Varying a minibinder against an archaeal guanylate kinase-like protein

An arginine on one of the target's loops lay against both helices of the starting binder, its charge paired with a glutamate and its side chain flanked by aromatic rings. The target was a guanylate kinase-like domain-containing protein from Archaea, and the minibinder had 63 residues. All structures and outcomes described here were computed, so they are plausible predictions that no measurement has confirmed.

Target sequence: MSNETKNYPGILILFVGNSGSGKDSIISGVTKKYPPNLKQPLVVKRFITRPSSGYEDNYSITEETFKKMNKQGKFALTWYIYNLFYGIPIEIDNWLKKGNPVIVNVSRTVIHEAQKKYKNCKVIFVKVPFEITRKRIRERGREDGKILKKRIERARTHQSFPHADYVVDNSDNLKDAISQALEYIIRCVQCSR

Starting binder: QNDEDLDPKNPTDDQVDDAYNEYDENLDYYQKGKKKGLLTPKQIAWYEKALAAFEELFKGYYA

Structure prediction before any mutation:
């Protein structure tokens, strides 16, 4: 049993979804439309060991710096996918203690750790139509032939995420997806009493 | 740090989805950054190594 479970009044909202699902655009829209009379959410800028491409809003750091920061207790959550290390700054705890929502874009692999550490935690999965996913796989993937076919078939048969607390459907337009996410988050904030 | 290990022959659904998603994100950032000349040769080498590693992993999913 972990004695580290944090029971803060603020809610930790984890956004999960595949590349091209529109997670970052939805998060941006939620913050822009968030009611000014409620405690404003913190949208977390992640630390990552991928070199900056100029197209992502992350703190790009070296693996050496990441490992040093991790030893110093600077991260609330960490995950690793191959040679990519991700970290969420420990400062989210300050916001959660004050009752603010905290919104983070995460991979599936960190959800269990986050739920163990934070009692007030919800997972939002952003869903896109299979046809959009298939198009992205074909246009951006470097694999060919047999492997590409298997990737596409998996995308067709594995469109759900059963561990999500809420599913945002980004199948029609971004405005509707933003509204779905915003309504759910506000409901969570108002009902967590 | 066993939470970060991938089993190429017996991955969970979450591990497979995260690996494909991470590959697609790296590829997207690489292609956009390369097209606009934003990547140094060292960064190009990093992305090519990372993408090749994922591509080899995917062969194990269906071996």
């Amino acid at each position: 049993m972990s004695n580290e479970t944090k029971n803060y009044p603020g809610i930790l909202i984890l956004f999960v979804g595949n590349s091209g699902s529109g997670k970052d655009s939805i998060i941006s829209g939620v913050t822009k439309k968030y009611p000014p009379n409620l405690k404003q959410p913190l949208v977390v800028k992640r630390f990552i060991t991928r070199p900056s491409s100029g197209y992502e809003d992350n703190y790009s750091i070296t693996e050496e710096t990441f490992k040093k920061m991790n030893k110093q207790g600077k991260f609330a959550l960490t995950w690793y996918i191959y040679n990519l290390f991700y970290g969420i700054p420990i400062e989210i705890d300050n916001w959660l203690k004050k009752g603010n929502p905290v919104i983070v874009n995460v991979s599936r692999t960190v959800i269990h750790e986050a739920q163990k550490k934070y009692k007030n935690c919800k997972v939002i999965f952003v869903k896109v139509p299979f046809e959009i996913t298939r198009k992205r796989i074909r246009e951006r993937g470097r694999e060919d032939g047999k492997i590409l076919k298997k990737r596409i078939e998996r995308a067709r048969t594995h469109q759900s995420f059963p561990h999500a607390d809420y599913v945002v459907d980004n199948s029609d337009n971004l405005k509707d997806a933003i509204s779905q996410a915003l309504e759910y988050i506000i409901r969570c904030v108002q009902c967590s009493r | 740090q066993n939470d970060e290990d991938l089993d190429p022959k017996n991955p969970t659904d979450d591990q497979v989805d995260d690996a494909y998603n991470e590959y697609d994100e790296n590829l997207d950032y690489y292609q956009k950054g390369k097209k606009k000349g934003l990547l140094t040769p060292k960064q190009i080498a990093w992305y090519e190594k990372a993408l090749a590693a994922f591509e080899e992993l995917f062969k194990g999913y269906y071996a």

That arginine, R50, shared the site with target R108, R140, R142, R151 and R154. Each round mutated the best binder so far, called the reference, and was judged against it.

Round 1 made Y23→F in the binder's first helix, where the tyrosine had hydrogen-bonded to the backbone of target R142. Put simply, the mutant was predicted to stick less tightly, and it was dropped. Phenylalanine found no steady contact, which suggested that the hydroxyl had anchored the ring.

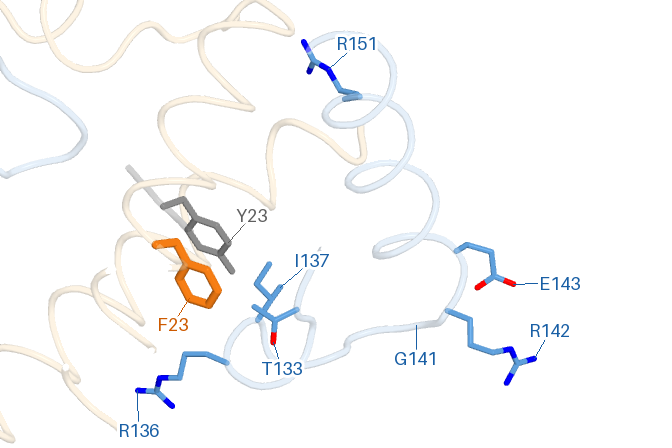
Y23→F near target R142 and E143, with the old side chain gray, the new one orange and target residues blue. Here and below, any dashes link polar atoms that lie close in one sampled model; the text counts only contacts that most of the models share.

Round 2 combined V16→D, E22→F, N26→D and G33→Y. Binder V16 had rested on target R154, while E22 paired with target R50, touched I81 and L84, and hydrogen-bonded to Y86. Binder N26 had hydrogen-bonded to R50, and G33 grazed target S53 and Y55. According to the prediction, the set made the binder far worse at holding the target. No reliable pose emerged, so contacts could not explain the loss.

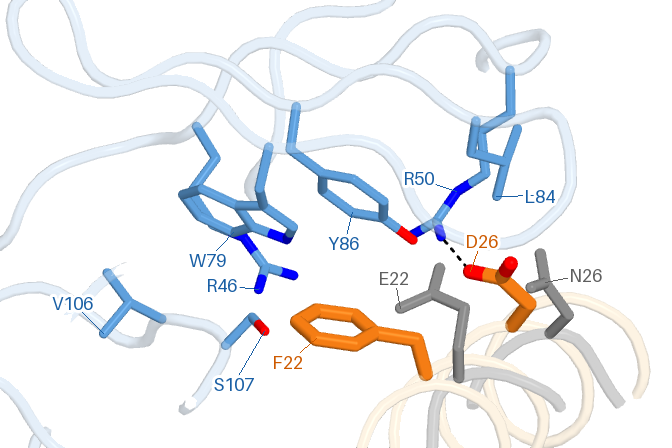
E22→F and N26→D near target R50, L84 and Y86.

Round 3 made N21→D, where the asparagine had touched target N18 and hydrogen-bonded to the S19 backbone. The computed binding call was an improvement, and this became the reference. Aspartate kept both contacts and added a salt bridge to target R108. It probably helped by offering the arginine a negative charge with almost no change of shape.

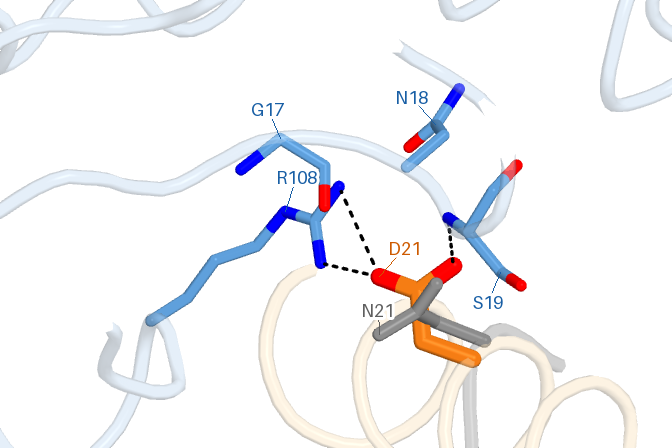
N21→D near target N18, S19 and R108.

Round 4 combined Y20→D, Q43→H, E48→N and E55→W. The tyrosine had lain against target R151 and R154, the glutamine had brushed P51 and S52, and both glutamates had paired with R142. In short, the modelled binder stuck far less tightly. The aspartate paired with target R151, the histidine touched P51 and the tryptophan touched E143, while the asparagine had no steady partner. Losing both bridges to R142 was a plausible cause, though no mutation was tested alone.

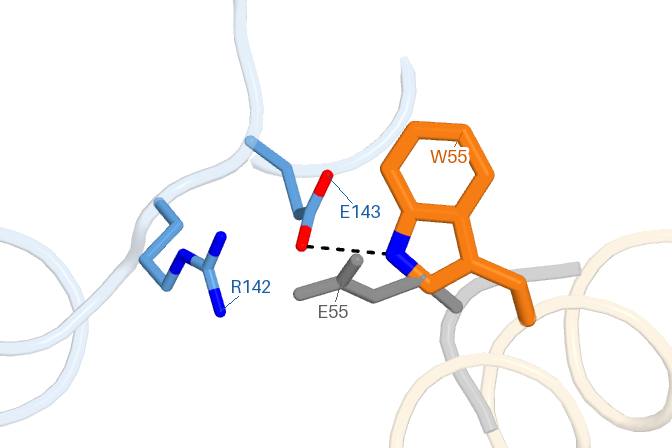
E55→W near target R142 and E143.

Round 5 combined D3→V, V16→Y, D18→Q and E22→F. Binder D3 had lacked a steady partner, V16 and E22 sat as before, and D18 had paired with target R108 and hydrogen-bonded to the R108 and T109 backbone. The prediction made this binder much worse at holding on. In a shifted pose, valine grazed target Y82, tyrosine touched R154, glutamine touched only I81, and phenylalanine met Y82 and L84. Removing two acids that had faced arginines may have unseated the helix.

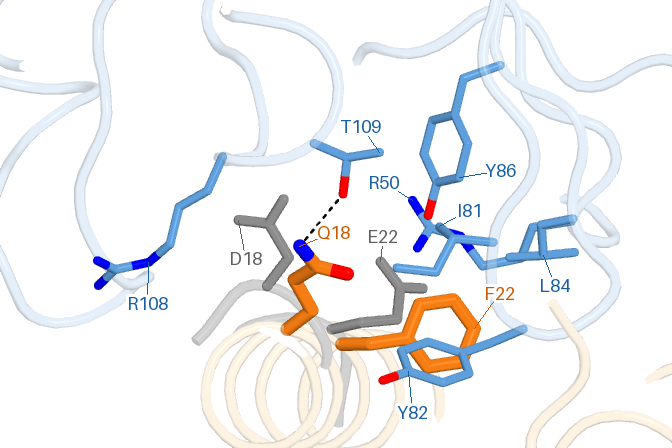
E22→F and D18→Q near target R50, I81, Y82 and R108.

Round 6 made N2→S in the binder's N-terminal loop, at a position without steady target contact. Predicted binding was about unchanged, and the reference stayed. Serine found no partner either, which probably explained the indifference.

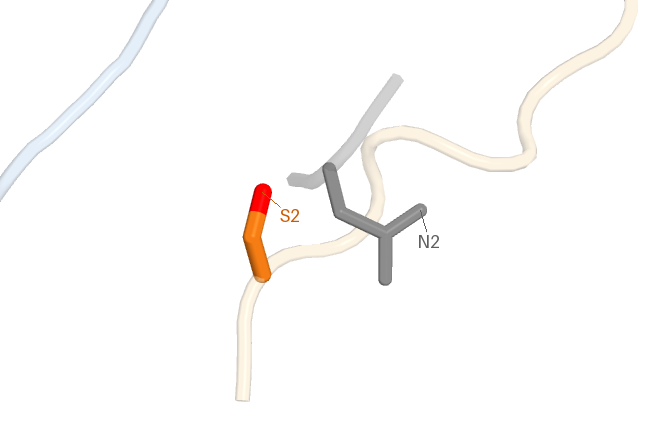
N2→S, with no target residue close enough to draw.

Round 7 made E22→I, replacing the glutamate that engaged target R50, I81, L84 and Y86. Put simply, the binder was expected to stick about as before, and the reference stood. Isoleucine touched only I81. The glutamate's polar bonds thus seemed dispensable, perhaps because binder E25 also paired with R50.

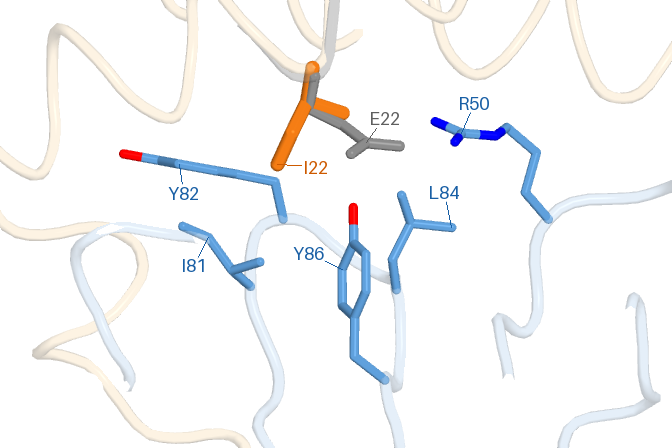
E22→I near target R50, I81, L84 and Y86.

Round 8 made Y20→F, where the ring had rested on target R151 and R154. According to the prediction, the binder held on no better or worse, so the mutation was not kept. Phenylalanine lay against the same arginines, suggesting that this position, unlike binder position 23, had little use for a hydroxyl.

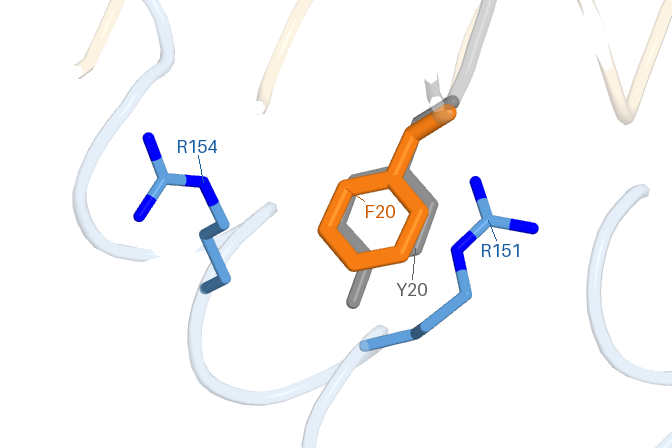
Y20→F near target R151 and R154.

Round 9 combined D21→M, E22→W, L39→Y and Y62→W. The old side chains had contacts that included target R108, R50, S53 and K150, respectively. The computed call was far weaker binding than the reference. The pose moved, with methionine on target V16 and F125, binder W22 on target Y82 and L84, binder Y39 still on S53, and binder W62 on target I147, K150 and R151. Trading acids for bulk may have displaced the helix, as binder D18 also lost contacts.

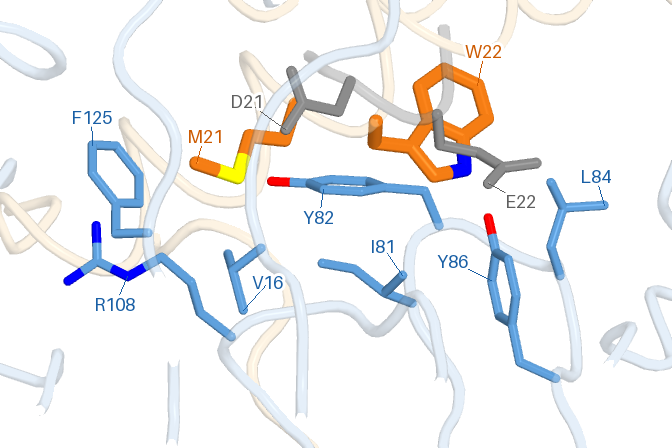
E22→W and D21→M near target V16, Y82, L84, R108 and F125.

Round 10 made E25→S, removing a salt bridge to target R50. In plain terms, the modelled binder stuck much as before, and the reference stayed. Serine hydrogen-bonded to target S19, which may have offset the loss, and binder E22 remained to pair with R50.

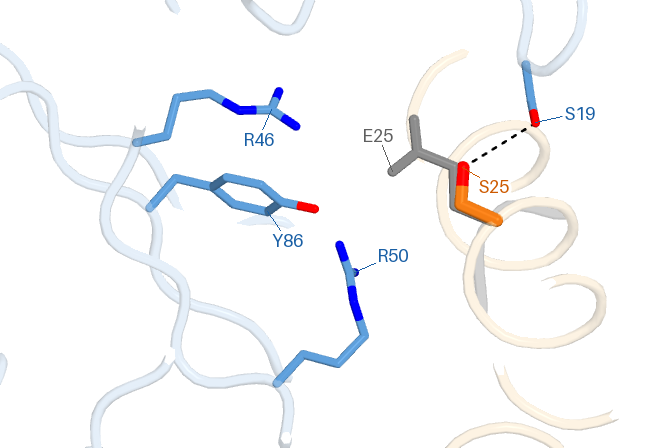
E25→S near target S19, R46 and R50.

Round 11 made Y62→E near the end of the second helix, where the tyrosine had leaned on target K150. The prediction left the binder's hold about the same, and the mutation was set aside. Glutamate still touched the lysine and added a salt bridge, so charge pairing probably just made up for the missing ring.

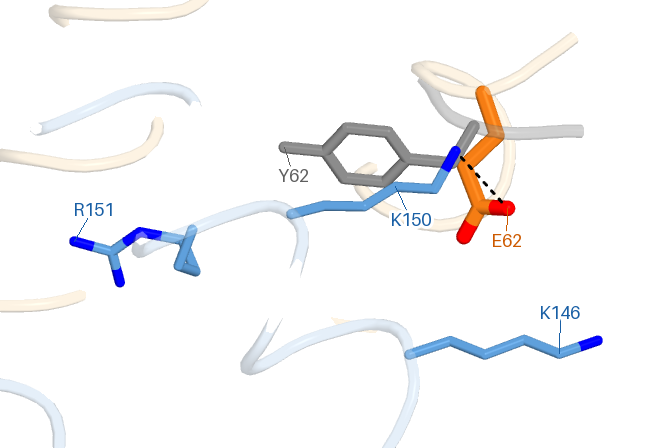
Y62→E near target K146, K150 and R151.

Round 12 combined N2→S, D3→I, E22→I and E56→K. Only E22 had made steady contacts, with target R50, I81, L84 and Y86. Predicted binding improved, and all four mutations entered the reference. Binder I3 and I22 both lay against target Y82, with I22 also on I81 and the I3 backbone hydrogen-bonded to target N83. The serine only brushed that region, and the lysine had no steady partner. Binder Q1, E4 and Q15 gained hydrogen bonds to the same target loop, while D18 lost its bond to the R108 backbone. Closer wrapping of Y82 was a likely reason for the gain, but no single mutation could be credited.

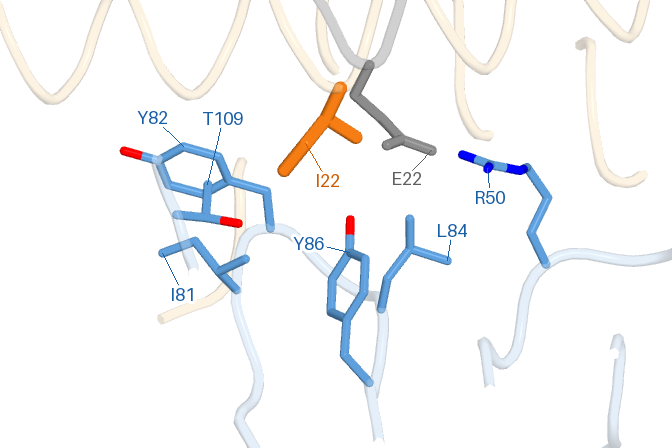
E22→I near target R50, I81 and Y82.

Round 13 combined I22→Q, L27→F, E48→R and F58→I. The isoleucine had touched target I81 and Y82, and the leucine R140 and R142, while the glutamate paired with R142 and the phenylalanine grazed E143. Put simply, the variant was predicted to stick less tightly. Glutamine hydrogen-bonded to target Y86 and the I81 backbone, binder F27 kept the leucine's partners, I58 made only glancing contact, and R48 made no steady one. Placing a positive charge near R142 may have hurt, as may the loss of binder Q1 and I3 contacts with target Y82.

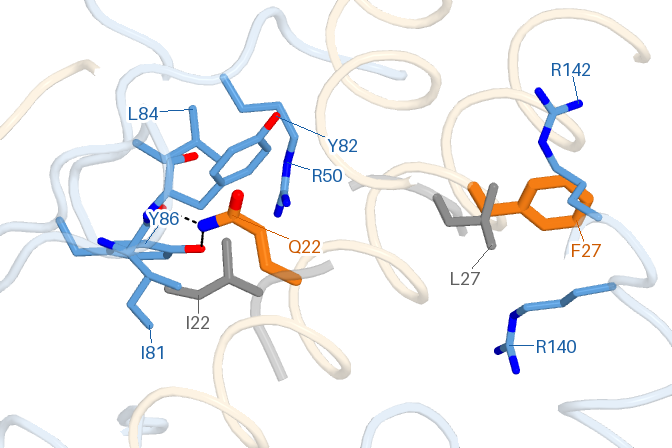
I22→Q and L27→F near target I81, Y86, R140 and R142.

Round 14 combined I3→L, D17→W, D21→E and E48→D. The isoleucine had engaged target Y82 and N83. Binder D17 had paired with target R108 and R154, D21 with R108, and E48 with R142. According to the prediction, the binder became worse at holding the target. Leucine preserved its contacts, but tryptophan moved to target N18 and A155, glutamate met N18 and S19, and the new aspartate had no steady partner. The lost salt bridges were the likely cost, hinting that an acid's length mattered along with its charge.

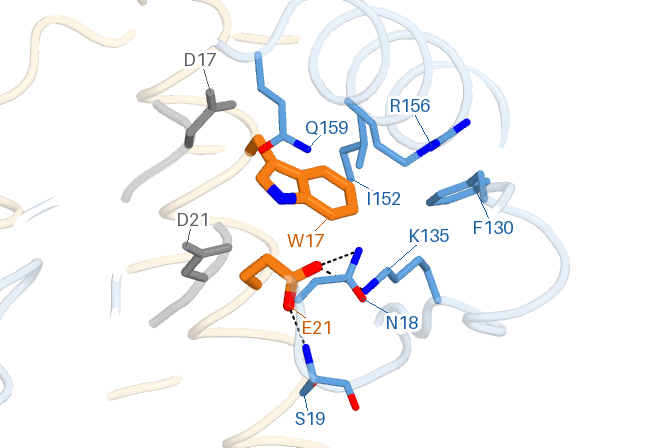
D17→W and D21→E near target N18 and S19.

Round 15 made K32→Y, where the lysine had lain along target Y55. The computed binding call was weaker, and the reference stood. The new ring also touched Y55, so local contacts did not explain the result. Farther away, binder Q1 and I3 lost their hold on target Y82, which may have contributed.

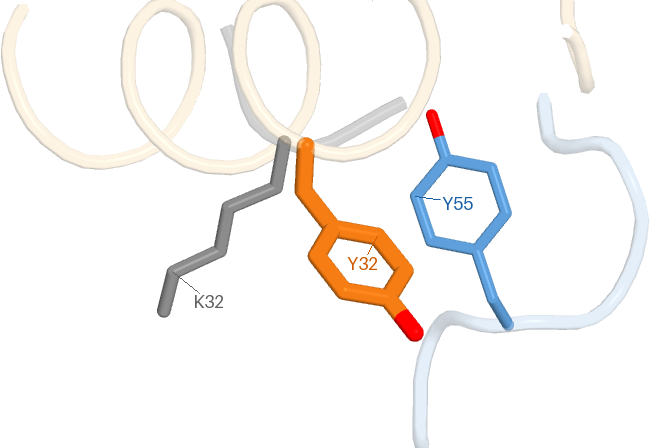
K32→Y near target Y55.

Round 16 made L57→F in the second helix, where the reference's leucine had no steady target contact. Put simply, the binder was predicted to stick more tightly, and the mutation was kept. Phenylalanine had no steady contact either, while the salt bridge to target R140 passed from binder D28 to D24. The effect was presumably indirect, perhaps through packing within the binder.

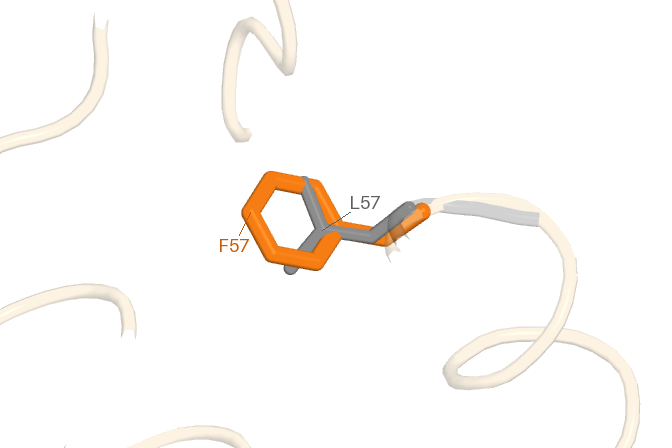
L57→F, with no target residue close enough to draw.

That variant was the best overall, carrying N2→S, D3→I, N21→D, E22→I, E56→K and L57→F. Its interface was modelled with confidence, and its predicted binding was far better than that of the start.

Final binder: QSIEDLDPKNPTDDQVDDAYDIYDENLDYYQKGKKKGLLTPKQIAWYEKALAAFEKFFKGYYA

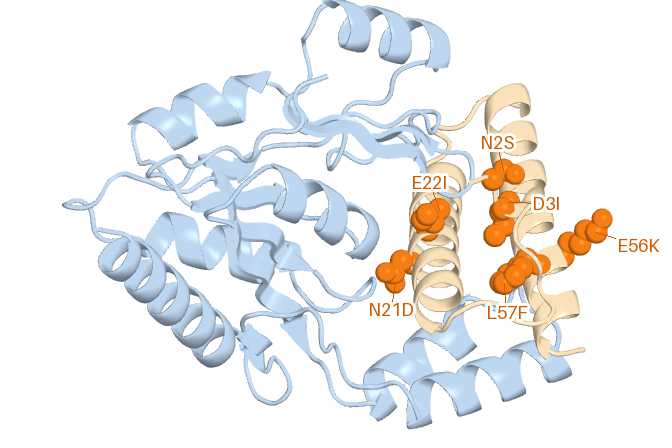
The final complex, with the target pale blue, the binder pale orange and side chains that differ from the start as orange spheres.

Overall, the predictions favored a binder that met the target's arginines with well-placed acids: D13 and D17 for R154, D17 and D21 for R108, D24 for R140 and R151, E25 for R46 and R50, and E48 and E55 for R142. Of these, only D21 showed a benefit in isolation. They also favored tyrosine at binder position 23, lysine at 32 and phenylalanine at 57, and accepted either tyrosine or phenylalanine at 20. Around target Y82, they preferred a close-fitting N-terminal loop, obtained with isoleucines at binder positions 3 and 22. They disfavored combinations that removed acids facing target R108 or R142, or that put an aromatic ring at binder position 22, although those changes were only ever tested alongside others.